Scientist: The target is a maleylpyruvate isomerase family mycothiol-dependent enzyme from Actinomycetota: MTTPSQRYATSSARFTALLDAVPDASWATPSPCEGWSVADVLAHVVSTETDFMVQRGVVVSGTDGLPSIAAWPLVRAAMQGALDDPAIAGATFDGYFGPTTVEGTVDRFYTLDLIVHRWDIATACRLAEHATLTADEIETVRSNLVGLEPVMRSPGLFGPEVAVAADADDQARLLAYIGRAAV

The starting nanobody is: QVQLVESGGGLVQAGGSLRLSCAASGSFFITSEMGWYRQAPGKERELVAAITTGGTTKYADSVKGRFTISRDNAKNTVYLQMNSLKPEDTAVYYCNFEVGSPFQANPEDLDYWGKGTPVTVSS

The two are predicted to dock like this:
């Protein structure tokens, strides 16, 4: 059984490997997230992980004034450090769905966010090797969305499910469920 | 379901002070910025002060040195201490919470506004 810390480490490593592969010219490319470029998707990941940690009392140092690509390694390291410290990872608070922990929240929502946005960036940049989700990643996203349907369909979030071919594979079906067209 | 409720407005003499509060009930995944805006009759709504999750503040030039914004993350509450009030500070004051979500998939602003609290500063 993997832990929340181990799952974040795996997903953040895959996200980092994707970012290292993004050609310089591709950062301005429109993403599957309507209205966001590839650079904007990365900025979203960096800002949401940073703001979550700061709201939980975790210090995130050195990121002021940095572009998102330079900030990501610092944000990643701070999140991993928080998950590896039992006093921080196990800290309880009143979350969106009631009492929860830092590590439970990261595992359910922020690790999921890394998986989904890896697909967004990889697809926009035509980096097919990074756009493939493993069976474990597909199961993780499905499992973590149980109970979220009223929230996730709101404008600005995943939005409505999109159409998918009758013979679509598991990945295409998952992406359509979360408002993303198969490619 | 975030509900924003302002309090602390009212009538005050020039040179006086008021403290506005705005509390959010319910929650979102992230509250990234909280702020106060005001709208005087016949004018457009303007930023008064804003504060980030980490405590970085910004102020309109017209209120610098007189107003102080603060927030309490545990209570989902933002405050505006207004000192040395002037008649030109007369307006309806609105709180605003900018929120975020790990599931956000476009740049649509996810924010909430209070209903507003009137402040009248008499000469």

Colleague: All structures and effects here are computed rather than measured, with each outcome reflecting how a model rates the predicted interface.

Scientist: Numbering each chain sequentially, what does the binder mutant I30Q+A105F do?

Colleague: It is far less likely to bind, by the model, than the starting design, our reference. In CDR1, I30 rests against target T48 and D51, while A105 in CDR3 shares a backbone hydrogen bond with target G156. The mutant has no reliable placement, so the added polarity and added bulk cannot be judged separately.

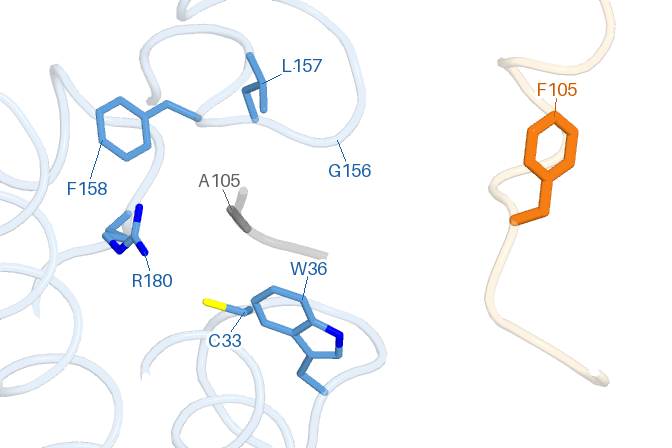
A105F overlaid on the reference pose near target W36, G156 and F158, with the old side chain gray, the new one orange and target residues blue. Here and below, any dashes link polar atoms that lie close in one sampled model; some don't hold up in repeat predictions, and the text doesn't count them.

Scientist: What about S32D in CDR1?

Colleague: The calculation strongly disfavors it. S32 grazes target D51, and although the mutant's position is uncertain, repulsion between neighbouring aspartates is a plausible cause.

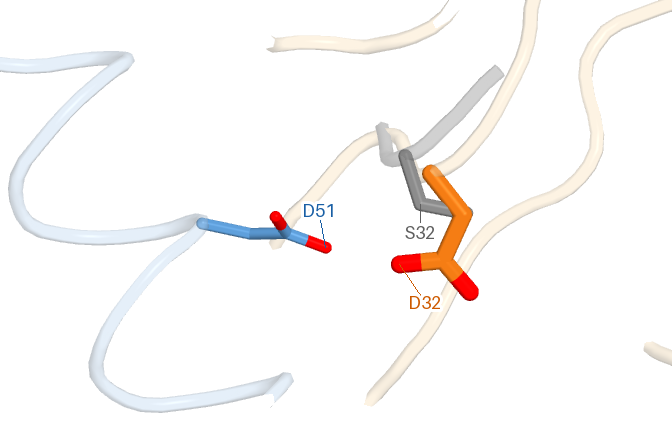
S32D beside target D51.

Scientist: And F103N in CDR3?

Colleague: That is a much poorer predicted binder. F103 sits among target F109, L112, L148, L157 and F158. A small, polar asparagine probably cannot fill this hydrophobic pocket, and no convincing complex emerges.

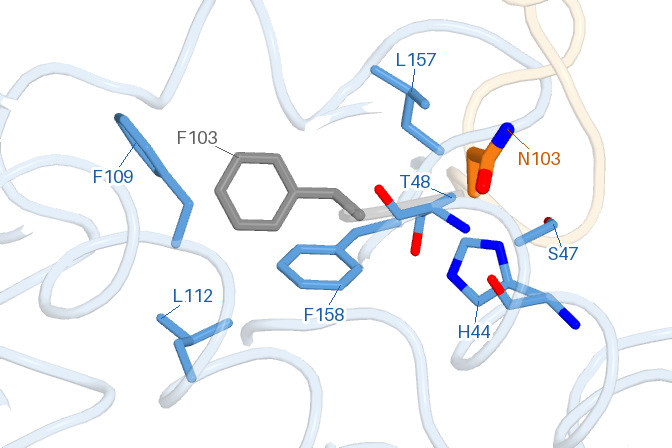
F103N overlaid on the reference pose near target F109, L112, L157 and F158.

Scientist: How does N106S fare in the same loop?

Colleague: The modelled interaction is essentially unchanged, so the reference stays. N106 leans on target G156, whereas serine makes a backbone-to-backbone hydrogen bond with it. The asparagine side chain therefore seems dispensable.

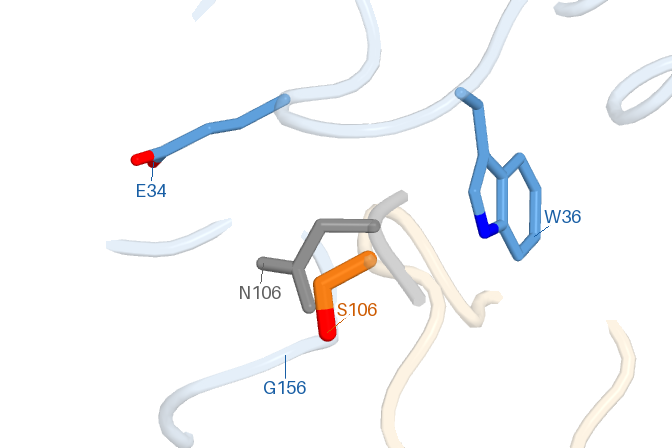
N106S with target E34, W36 and G156.

Scientist: What happens with S27Y+F103Y?

Colleague: The modelled interaction gets much weaker. S27 in CDR1 only brushes target G95 and Y96, while F103 occupies the hydrophobic pocket. Neither tyrosine can be placed reliably. Burying a hydroxyl at 103 could be costly, but so could adding bulk at 27.

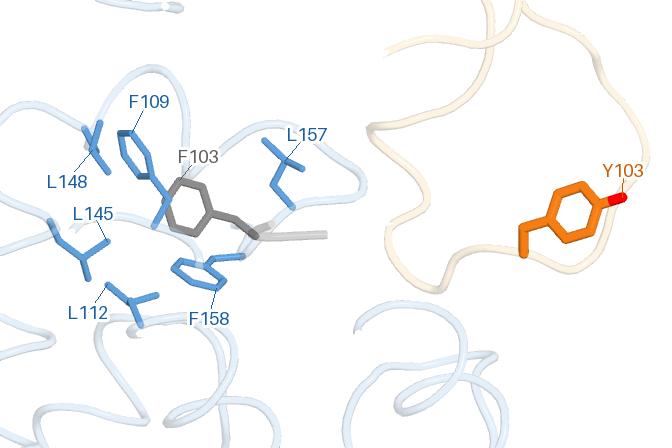
F103Y overlaid on the reference pose among target F109, L145, L148 and F158.

Scientist: What does P107T do in CDR3?

Colleague: It is about as likely to bind, by the model, and is not kept. Threonine lies against target G35 and W36 just as proline does, suggesting the rigid ring is unnecessary. Binder I30 gains contact with target Q55, and binder N106 with target E34, without evident benefit.

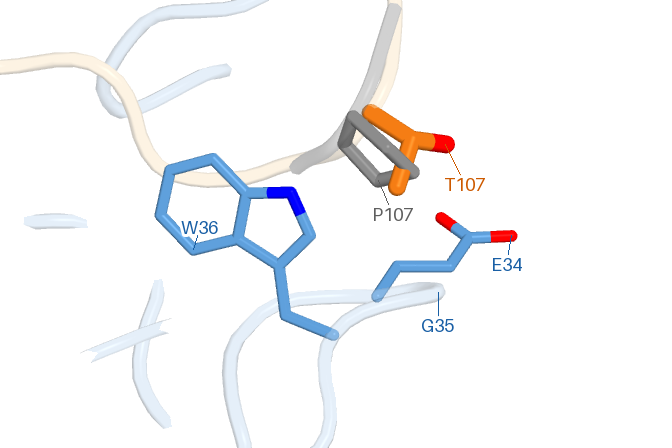
P107T beside target E34, G35 and W36.

Scientist: And F29Y in CDR1?

Colleague: It is heavily disfavored by the calculation. F29 nestles against the target aromatics Y96, F97 and F109, whereas the mutant has no dependable binding mode. Tyrosine adds only a hydroxyl, so this cluster may lack room or a hydrogen-bonding partner for it.

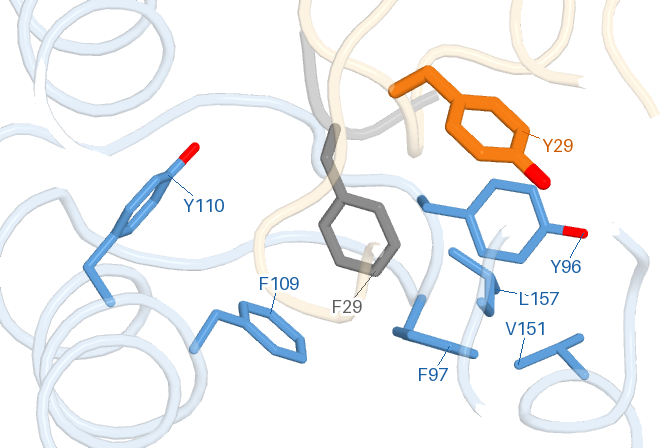
F29Y among target Y96, F97 and F109.

Scientist: What about the binder's L110S?

Colleague: The calculation has no real preference, and leucine stays. This CDR3 residue skims target P155 and L157, while serine makes no lasting contact. Binder A105 picks up contact with target L157. The leucine appears peripheral.

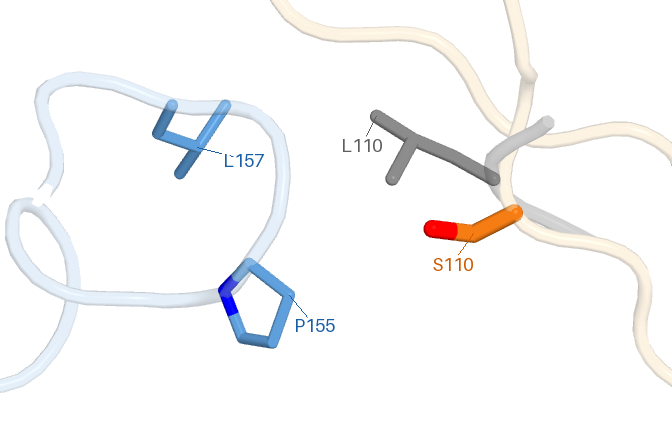
L110S near target P155 and L157.

Scientist: How does I30K compare?

Colleague: By the model, it is far less likely to bind. Isoleucine's packing against target T48 and D51 gives way to an uncertain arrangement. Lysine might look like a partner for D51, but both lysine and the earlier glutamine appear in disfavored mutants, hinting that compact, nonpolar packing matters more here.

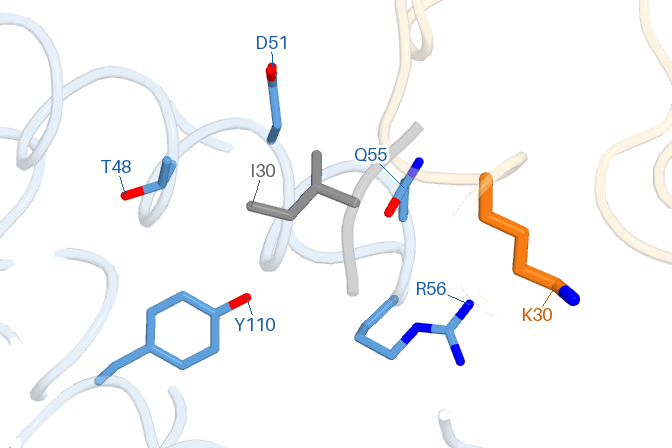
I30K overlaid on the reference pose near target T48, D51 and Q55.

Scientist: What follows from D111T in CDR3?

Colleague: It is a comparable predicted binder and is not carried forward. Neither residue touches the target consistently, which may be why removing the charge matters little.

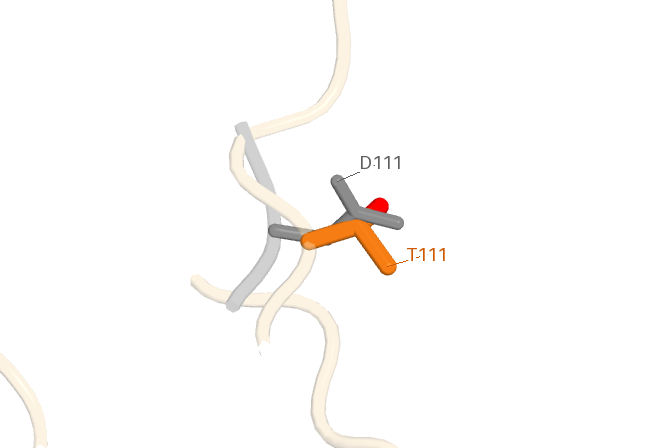
D111T, with no target residue close enough to draw.

Scientist: And F29Y+N106A?

Colleague: The modelled interaction becomes far weaker. In the reference, F29 meets the target's aromatic cluster and N106 meets target G156, but the mutant's contacts are unresolved. F29Y alone produces a large loss and could explain this one; alanine does not rescue it.

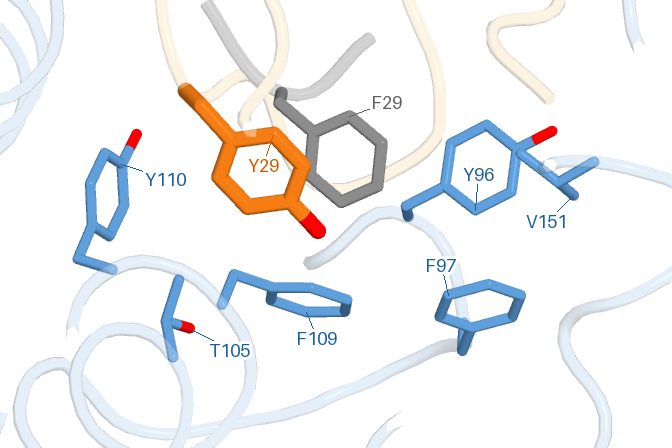
F29Y near target Y96, F97, F109 and Y110.

Scientist: What does T31P do in CDR1?

Colleague: It makes a much poorer predicted binder. The backbone of T31 hydrogen-bonds to target Q55. Proline lacks an amide hydrogen and restricts the backbone, so it may disrupt that bond or the loop's shape, though there is no trustworthy pose to check.

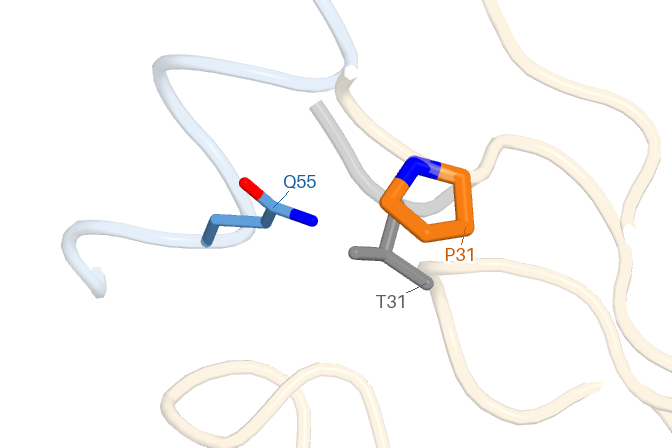
T31P beside target Q55.

Scientist: How about A105S+P107S in CDR3?

Colleague: This mutant is favored by the calculation and becomes the reference. S105 keeps alanine's backbone bond to target G156, adding contact with target F158 and a hydrogen bond to target R180. S107 retains proline's contact with target G35, loses W36 and bonds backbone-to-backbone with E34. Binder N106 also reaches target E34.

Serine offers a small hydroxyl at 105 and restores a backbone amide hydrogen at 107, which plausibly suits these exposed polar groups. Neither edit can be credited alone.

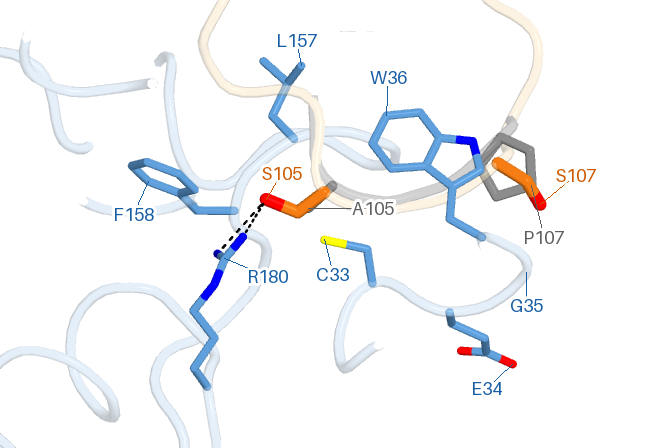
A105S+P107S with target E34, G35, F158 and R180.

Scientist: What does E108T do on that background?

Colleague: The modelled interaction gets stronger, making this the new reference. E108 in CDR3 contacts target P155 and G156, and threonine keeps only G156. Meanwhile, the backbone of binder Q104 gains a hydrogen bond to target H117. The shorter, neutral side chain may help indirectly by letting the loop settle differently.

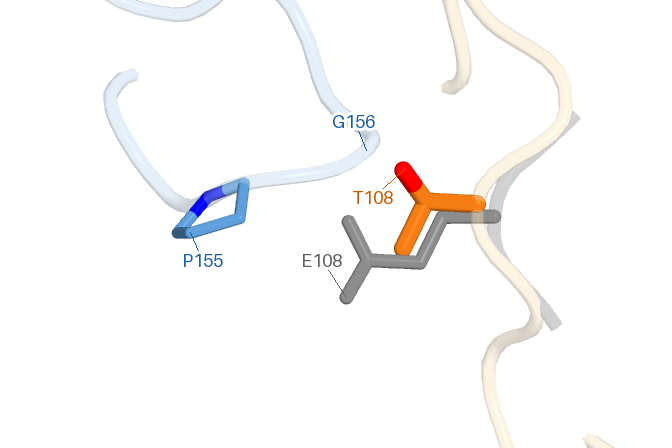
E108T near target P155 and G156.

Scientist: And T31H+Q104T?

Colleague: That mutant is much less likely to bind, by the model. In the reference, T31 hydrogen-bonds to target Q55 through both backbone and side chain, while Q104 lies against target H44 and bonds to H117. A bulky histidine or a short, branched threonine could upset these contacts, but the mutant's placement is unclear and neither edit is isolated.

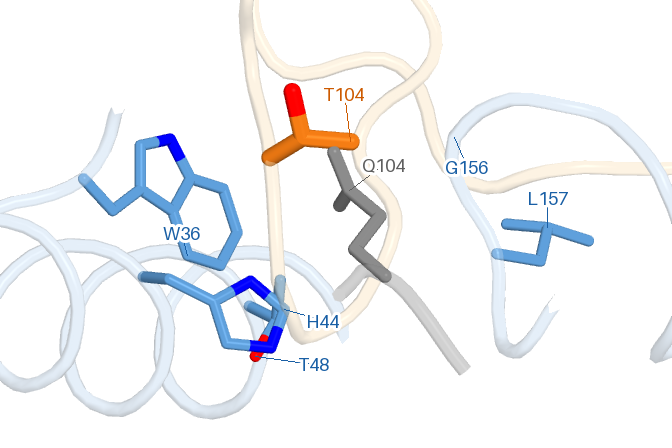
Q104T overlaid on the reference pose near target W36, H44 and T48.

Scientist: Which design comes out best overall?

Colleague: A105S+P107S+E108T is a far better predicted binder than the start, with moderate confidence in its modelled interface. Its sequence is: QVQLVESGGGLVQAGGSLRLSCAASGSFFITSEMGWYRQAPGKERELVAAITTGGTTKYADSVKGRFTISRDNAKNTVYLQMNSLKPEDTAVYYCNFEVGSPFQSNSTDLDYWGKGTPVTVSS

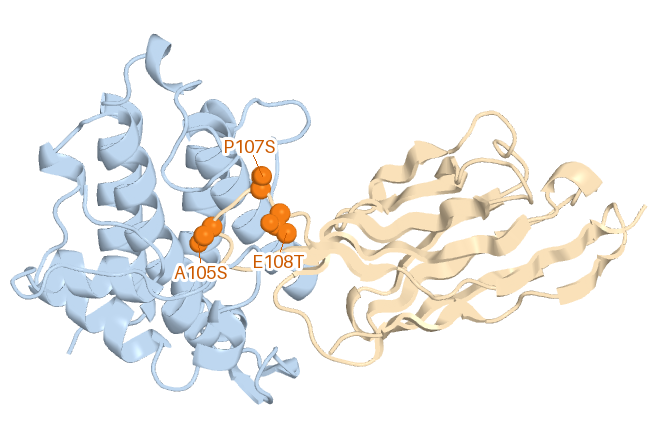
The final complex, with the target pale blue, the binder pale orange and side chains differing from the start as orange spheres.

Scientist: So what does this target want from a binder?

Colleague: The predictions favor two phenylalanine anchors: binder F29 against target Y96, F97 and F109, and binder F103 in the pocket lined by target L148, L157 and F158. Binder P102 adds packing against target F109, Y110 and D113. Along the target helix bearing D51 and Q55, they favor retaining the binder's nonpolar I30, hydrogen-bonding T31 and small, uncharged S32.

In CDR3, they favor keeping Q104 and combining small polar residues at 105, 107 and 108, with the loop hydrogen-bonding to target E34, H117, G156 and R180. Binder positions 106, 110 and 111 appear more tolerant. The edits to avoid, by the model, are tyrosine at 29, lysine at 30, proline at 31, aspartate at 32 and asparagine at 103.